The binder covers a surface formed by the first residues of the target chain, the helix that follows them, and a second helix with its trailing loop. Nonpolar side chains lie here alongside polar and charged ones. The target is an integrase SAM-like N-terminal domain-containing protein from Pseudoalteromonas, and the binder is a helical minibinder of 90 residues.

Target sequence: MKSPFLLMLQEQMYLRRYAKRTIEAYLKWTAAFIRFNYMQHPTTMGDREVELSLNHLVNEQNVAQGTQAQALHALCFLYKEVLKKPLSLRLNFTKNQRPRKLPVVLTDGFL

Starting binder: SREELAKYQDLLEQPGFDKPVKEYIKAKTIEKKIKILKKMKKDYKKALKKVNKNAKKMPPDKLMIEQNMIKLNLIGIDAFLSSLEKKLAQ

Structure prediction before any mutation:
């Protein structure tokens, strides 16, 4: 871990007794969100940037609904618990409600 | 698609600052953690000054990314300092 910001997030989740795998996932989603938005500071972003990032995951990367939900949960934690600026309950984004790729097809990508 | 996701996940880390983060994690007292954070803040401010001195030699988009990455980590350091100094005063 080389980033003081990510270290701060890790310590906040650790203090709240989050599982190790959840902490790792939330750090990755937070970093991806910030990079997707041109390294803008999260305090200058909000509902719109979150919606754009979640839309990108489905529209450009075709991630499953469960994967998109994990990203949403990570960003909700960031804004509510760390930034003290909760996201709106009425976020509007595209959901991939009909995943067509089975895990067996995706697991062939374990190469 | 896995390679696409990994591409987004690697990119907030600043080279050359991993030693101070490790020292912070190992520190056992609030006072020692504050001392390490203050040193990290000083070093990040120096890095920002160096980037700003080279601004005319850089493409504008690359400059903005480097500046914002340093500023993000400075804000993280300040959040830690504020929290720890408040706990120390209690």
């Amino acid at each position: 871990m080389k980033s003081p910001f990510l270290l701060m997030l890790q310590e906040q989740m650790y203090l709240r007794r989050y599982a190790k795998r959840t902490i790792e996932a939330y750090l990755k989603w937070t970093a991806a969100f910030i990079r997707f938005n041109y390294m803008q500071h999260p305090t200058t972003m909000g509902d719109r940037e979150v919606e754009l990032s979640l839309n990108h995951l489905v529209n450009e990367q075709n991630v499953a609904q469960g994967t998109q939900a994990q990203a949403l949960h990570a960003l909700c934690f960031l804004y509510k618990e760390v930034l003290k600026k909760p996201l709106s309950l009425r976020l509007n984004f595209t959901k991939n409600q009909r995943p067509r790729k089975l895990p067996v097809v995706l697991t062939d990508g374990f190469l | 698609s896995r390679e696409e996701l990994a591409k987004y996940q690697d990119l907030l880390e600043q080279p050359g600052f991993d030693k101070p983060v490790k020292e912070y994690i190992k520190a056992k007292t609030i006072e020692k953690k504050i001392k390490i954070l203050k040193k990290m803040k000083k070093d990040y401010k120096k890095a920002l000054k160096k980037v700003n001195k080279n601004a005319k030699k850089m493409p504008p988009d690359k400059l903005m990314i480097e500046q914002n990455m340093i500023k993000l980590n400075l804000i993280g350091i300040d959040a830690f300092l504020s929290s720890l100094e408040k706990k120390l005063a209690q």

At the start, binder helix 1 lies against target L6, W29, A31, A32, I34, R35 and M39. Helix 2 meets target K2 and L7, and helix 3 touches target P4. Helix 4 spans the target's segment from S3 to E11, its I34, and its loop residues M39, H41 and P42. All structures and effects on binding described here are computed, not measured. Each mutant is made from the running best, initially the starting binder, and compared with it.

## Mutant 1

What does I75->S, in binder helix 4, do?

Result: The predicted effect is large and positive. Isoleucine rests against target H41, whereas serine forms a hydrogen bond with it. A histidine ring can donate or accept such bonds, so a small hydroxyl probably suits it better than a branched hydrocarbon. Elsewhere, binder I65 gains contact with target Y38, and binder V21 leaves target L7. This mutant becomes the running best.

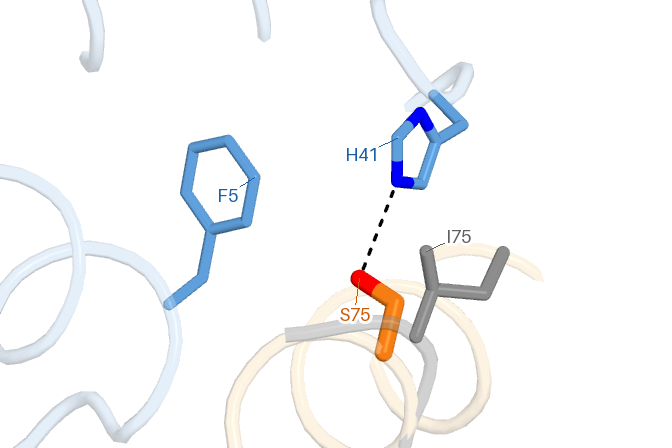
I75->S beside target F5 and H41, with the old side chain gray, the new one orange and target residues blue. These views use one predicted model apiece and draw its polar contacts as dashes; the text follows the consensus of the predictions, so the two can differ.

## Mutant 2

How does the binder fare with L72->D, also in helix 4?

Result: This mutation has a strongly negative predicted effect. Leucine nestles among target F5, I34 and H41, but with aspartate the binder cannot be placed reliably on the target. The likely cause is the cost of burying a charge in a largely nonpolar pocket. L72 stays.

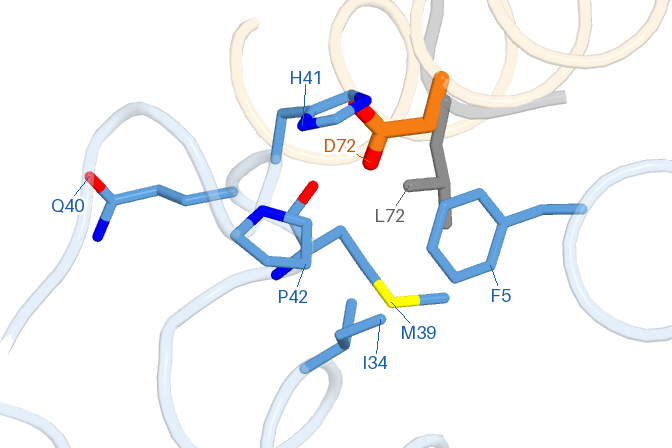
L72->D laid onto the earlier design's pose, among target F5, I34, M39, Q40, H41 and P42.

## Mutant 3

What follows from pairing Y44->F in binder helix 3 with F80->Y in helix 4?

Result: Together they have a large negative predicted effect. Binder residue 44 still touches target P4. Binder Y80 keeps phenylalanine's contacts with target L7, M8 and E11, adding hydrogen bonds to E11 and to the backbone of L7 and M8. These contacts do not explain the decline, and neither mutation can be singled out. Both are dropped.

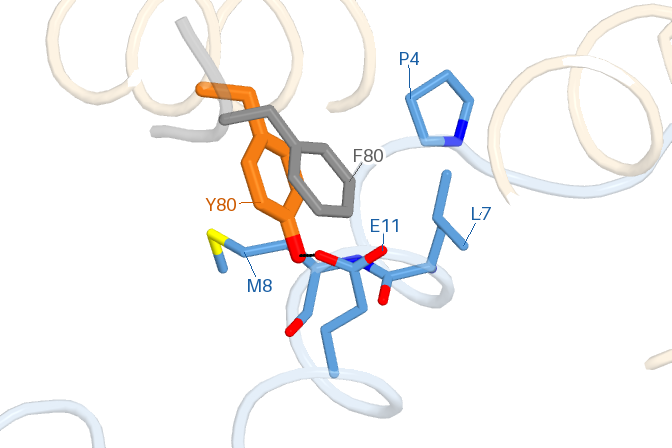
F80->Y with target P4, L7, M8 and E11.

## Mutant 4

What happens when binder helix 4 takes I65->Y?

Result: The predicted effect is neutral. Isoleucine touches target Y38, and the larger tyrosine reaches M39 as well. Binder Y8 gains contact with target K28, while binder L5 loses target W29. The ring appears to be accommodated without adding much, and the running best keeps I65.

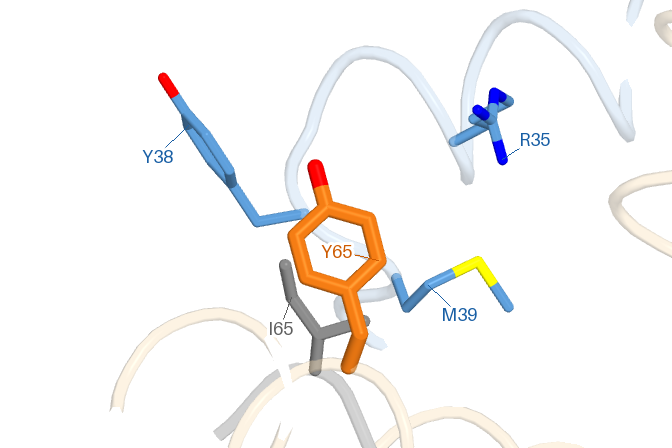
I65->Y near target R35, Y38 and M39.

## Mutant 5

Binder helix 2 trades an acid for an aromatic in D18->Y. What is the effect?

Result: Predicted binding is essentially unchanged. Both side chains lie against target K2, and neither forms a salt bridge with it, which may be why the charge is not missed. Binder Y8 and L11 pick up target K28 and A31 respectively, and binder L5 leaves target W29. The mutation is not kept.

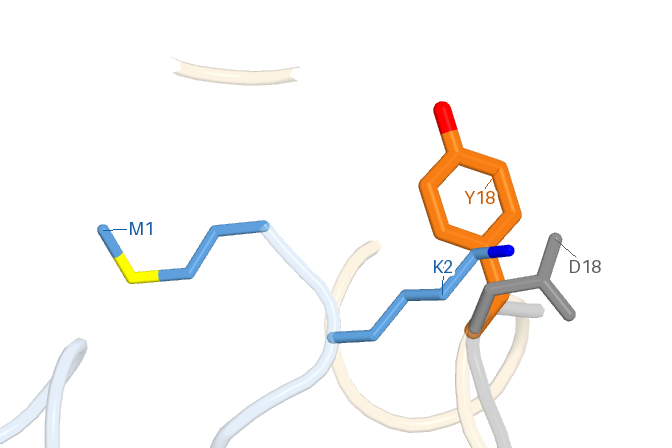
D18->Y beside target M1 and K2.

## Mutant 6

What comes of N73->D, which replaces an amide in binder helix 4 with an acid of similar shape?

Result: A large negative effect is predicted. Asparagine touches target P4 and hydrogen-bonds to target S3 and the backbone of F5. Aspartate retains the S3 bond and the P4 contact but loses the backbone bond. Binder V21 and I65 also lose target K2 and Y38 respectively. The missing bond, along with a charge in a sheltered spot, plausibly accounts for the cost. N73 stays.

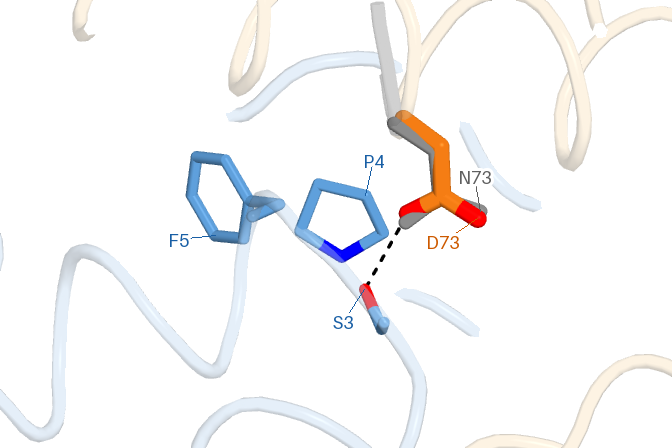
N73->D against target S3, P4 and F5.

## Mutant 7

What if Q9->R in binder helix 1 accompanies L72->D in helix 4?

Result: For this pair the predicted effect is strongly negative. In the running best, Q9 touches target K28 and L72 sits among target F5, I34 and H41, but the mutant has no dependable bound arrangement. L72->D does the same alone, so it probably suffices here, leaving the effect of R9 unknown. Neither is kept.

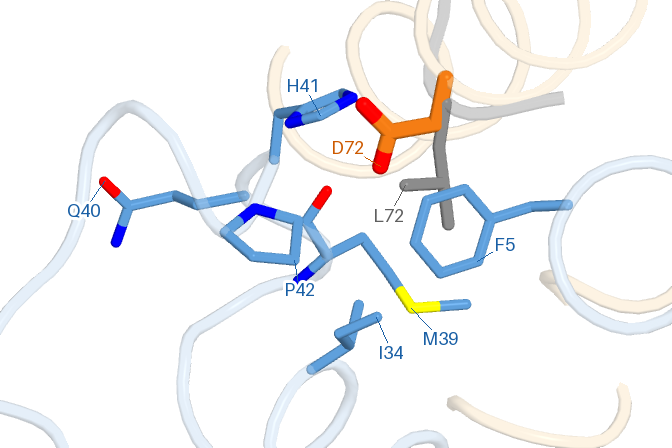
L72->D overlaid on the earlier design's pose, with target F5, I34, M39, Q40, H41 and P42.

## Mutant 8

How does lengthening an acid in binder helix 2, through D18->E, turn out?

Result: The predicted effect is positive. Aspartate only touches target K2, while glutamate keeps that contact and forms a salt bridge. Its extra methylene probably brings the carboxylate within reach of the lysine's amino group, a pairing that neither aspartate nor tyrosine makes. E18 joins S75 in the running best.

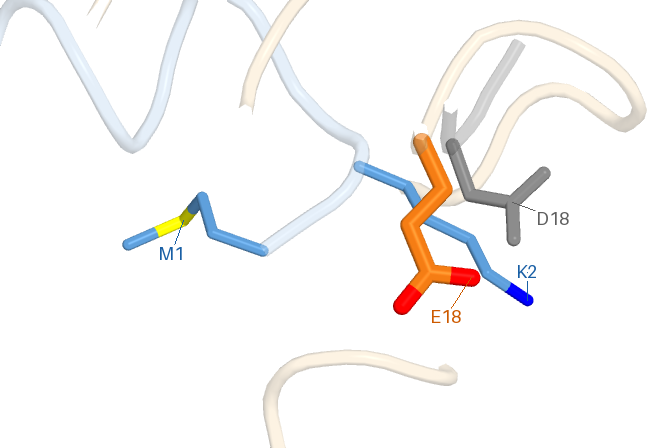
D18->E next to target M1 and K2.

## Mutant 9

What is the combined effect of S1->Y at the binder's N-terminus and E18->D in helix 2?

Result: It is predicted to be negative. Binder residue 1 has no stable target contact as serine or tyrosine. Shortening residue 18 removes the salt bridge to target K2, and binder V21 loses target M1. Since E18->D undoes the preceding gain, it is the likelier cause, though a contribution from Y1 is not excluded. The running best stands.

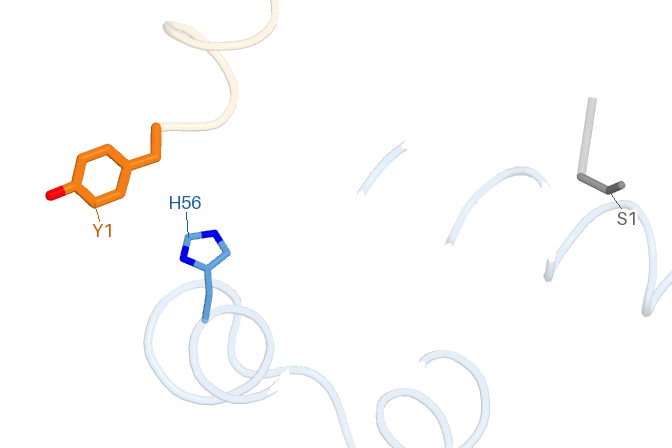
S1->Y, with the old binder laid onto the new pose and target H56 drawn.

## Mutant 10

How does binder helix 4 respond to I65->W?

Result: Here the predicted effect is negative. Tryptophan keeps isoleucine's contact with target Y38 and extends to R35 and M39, so the contacts alone do not explain the loss. As tyrosine is tolerated, the bulkier indole may exceed what fits comfortably beside this target loop. I65 remains.

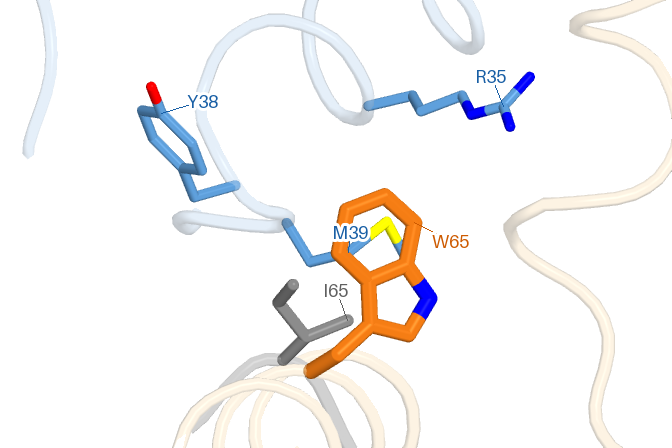
I65->W alongside target R35, Y38 and M39.

## Mutant 11

What do L12->F in binder helix 1 and M69->A in helix 4 do together?

Result: The pair has a positive predicted effect. Like leucine, F12 lies against target L6, A31, I34 and M39, and A69 still touches target M39. Binder Y8, Q9 and L11 gain target A31, L6 and M39 respectively. Binder E13 loses a salt bridge to target K2, and binder V21 leaves target M1.

Both mutated positions meet the same target methionine, so the larger ring may fill the nonpolar patch while alanine makes room. Neither mutation is tested alone, and both enter the running best.

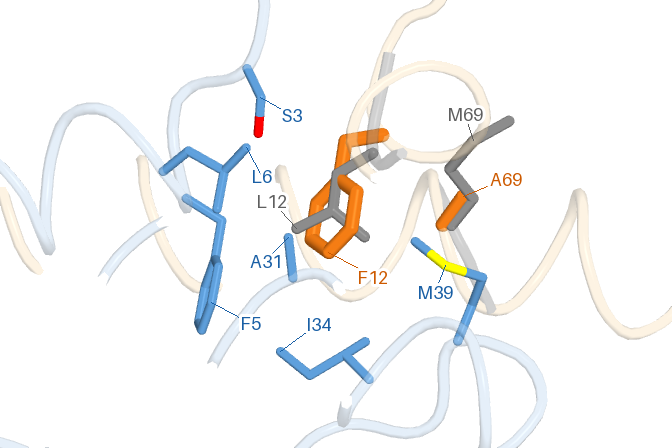
L12->F and M69->A with target S3, F5, L6, A31, I34 and M39.

## Mutant 12

L72->F puts an aromatic ring into binder helix 4. What follows?

Result: The predicted effect is negative and large. Leucine fits among target F5, I34 and H41, whereas the phenylalanine mutant yields no trustworthy placement. Being nonpolar is apparently not enough, and the pocket seems to prefer leucine's size and branched shape. L72 is retained.

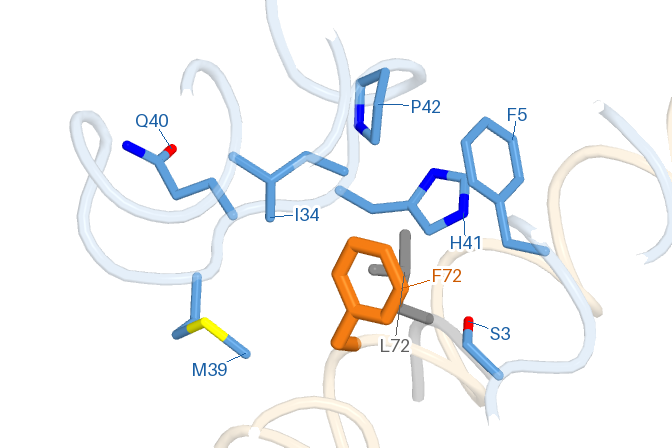
L72->F amid target S3, F5, I34, M39, Q40, H41 and P42.

## Mutant 13

What does introducing an acid with L11->E do in binder helix 1?

Result: A neutral effect is predicted. Glutamate preserves leucine's contacts with target R35 and M39 and adds a salt bridge to R35. However, binder D10 loses its own bridge to that arginine, so one pairing may simply replace another. The running best keeps L11.

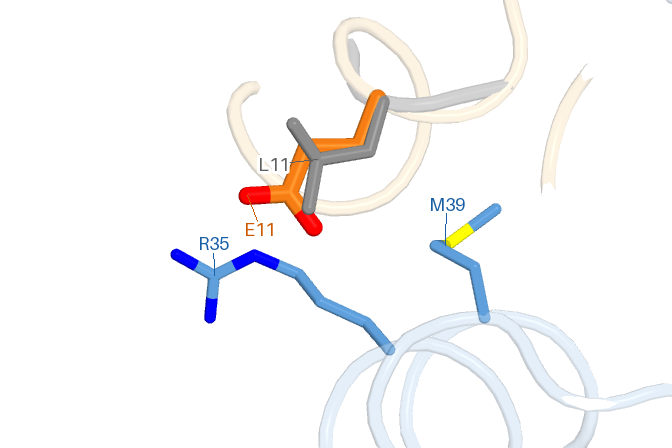
L11->E facing target R35 and M39.

## Mutant 14

And what of the opposite charge at that binder position, L11->K?

Result: Predicted binding stays about level. Lysine also lies along target R35 and M39, while binder Q9 loses target L6. Leucine, glutamate and lysine fare alike, suggesting that the hydrocarbon portion supplies the contact and a charged tip can stay solvated. K11 is not adopted.

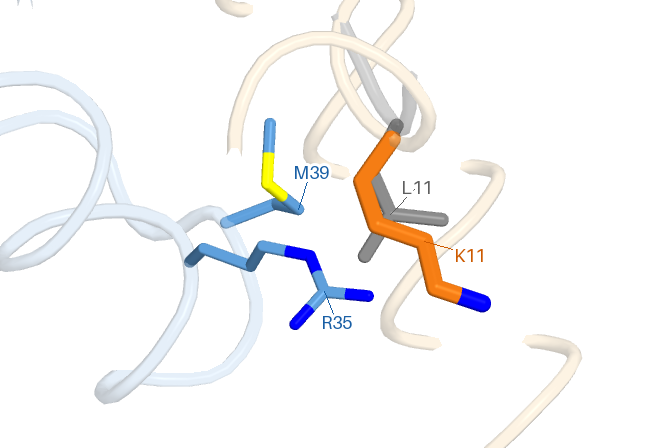
L11->K beside target R35 and M39.

## Mutant 15

How does E4->D, early in binder helix 1, fare?

Result: Its predicted effect is neutral. Either acid only grazes target K28, so shortening the side chain probably gives up little. Binder Q9 loses contact with target L6 at no evident cost. E4 stays.

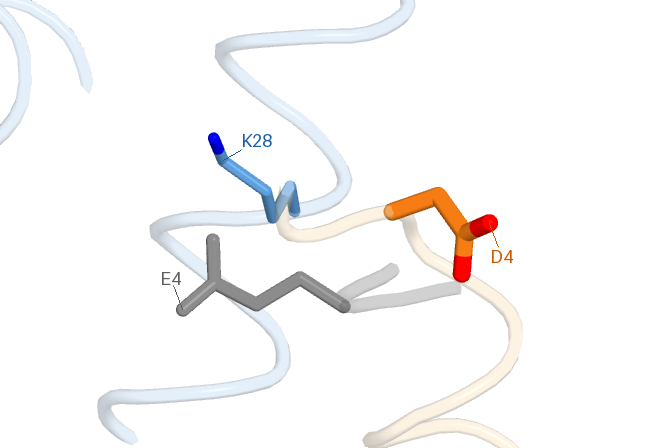
E4->D near target K28.

## Mutant 16

What happens with S1->D at the tip of the binder?

Result: No appreciable change is predicted. Serine brushes target K28, and aspartate makes an equally faint contact with target E24. This end of the chain seems too loosely engaged for the swap to matter, and S1 remains.

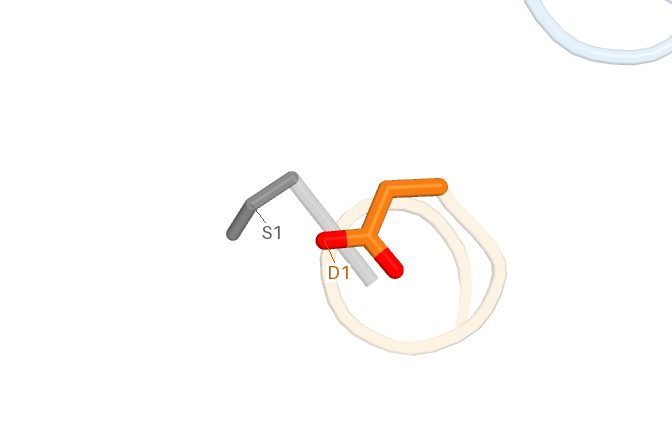
S1->D, with the old binder laid onto the new pose and no target residue close enough to draw.

## Mutant 17

What results from D10->E in binder helix 1 together with N73->Y in helix 4?

Result: The prediction is a strongly negative effect. Beforehand, D10 forms a salt bridge with target R35, and N73 lies against target S3 and P4, hydrogen-bonding to S3 and the F5 backbone. Afterward, the binder's placement is too uncertain to assign contacts. Given N73->D, the bulky tyrosine is the likelier culprit, but the two mutations are not separated. Both are discarded.

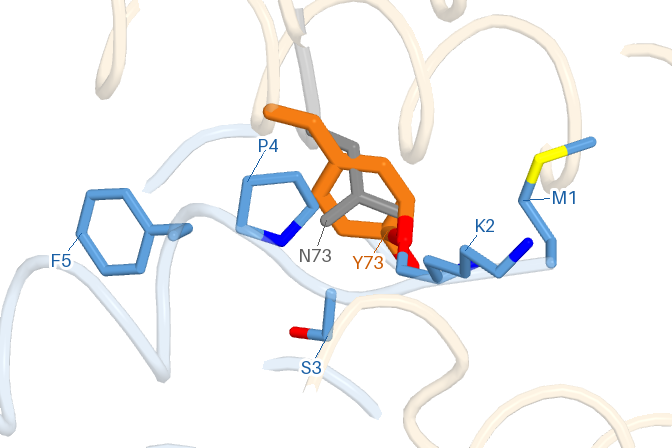
N73->Y with target M1, K2, S3, P4 and F5.

## Mutant 18

How do I65->E and L72->Y, both in binder helix 4, act together?

Result: Their predicted effect is large and negative. Binder residue 65 loses target Y38, as does binder M64. Y72 keeps leucine's contacts with target F5, I34 and H41, adding P42 and a backbone hydrogen bond with H41. Target K2 loses its salt bridge to binder E18 and its contact with binder V21. Binder R2 pairs with target E24 but also nears the like charge of target K20.

These scattered changes suggest that the binder shifts, perhaps to accommodate the ring, though either mutation could contribute. Neither is kept.

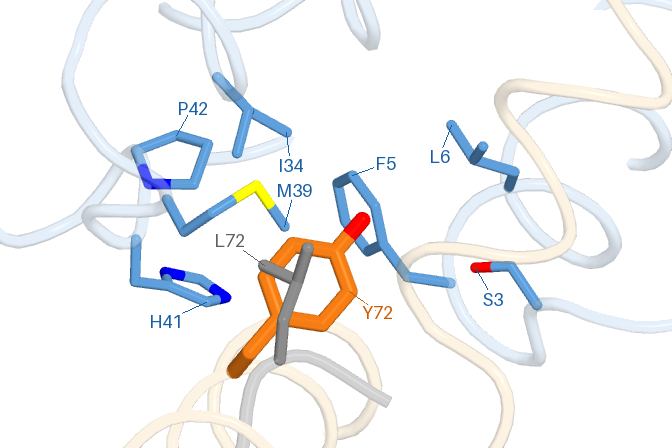
L72->Y among target S3, F5, L6, I34, M39, H41 and P42.

## What the target wants

The overall best is mutant 11, carrying L12->F, D18->E, M69->A and I75->S. Relative to the starting binder, the predicted effect is large and positive.

Final binder: SREELAKYQDLFEQPGFEKPVKEYIKAKTIEKKIKILKKMKKDYKKALKKVNKNAKKMPPDKLMIEQNAIKLNLSGIDAFLSSLEKKLAQ

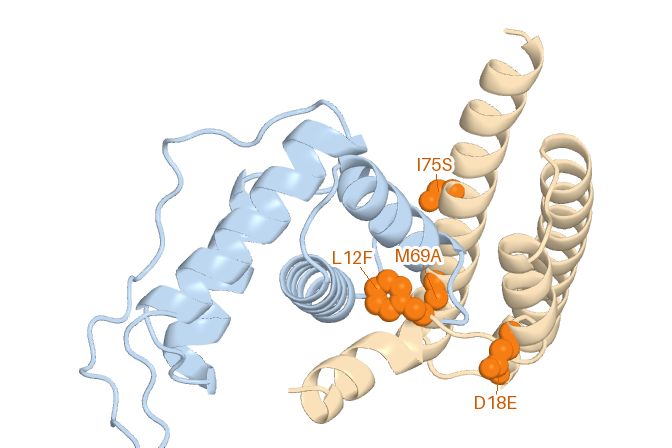
The final complex, with the target pale blue, the binder pale orange and side chains that differ from the start as orange spheres.

The predictions favor an interface anchored on binder helix 4. They call for leucine at 72 in the pocket of target F5, I34 and H41, asparagine at 73 to bond with target S3 and the F5 backbone, and a small hydrogen-bonding serine at 75 for target H41. They also favor an acid at binder position 18 long enough to reach target K2, and the binder pair F12 and A69 around target M39 and the adjoining nonpolar patch.

Binder positions 1, 4 and 11 tolerate the single mutations tried, without predicted gain, and 65 accepts tyrosine as well as isoleucine. The predictions disfavor aspartate or an aromatic ring at 72, giving up the amide at 73, tryptophan at 65, and Y44->F combined with F80->Y. On this surface they reward side chains of suitable size and chemistry, and additional contacts alone do not ensure better predicted binding.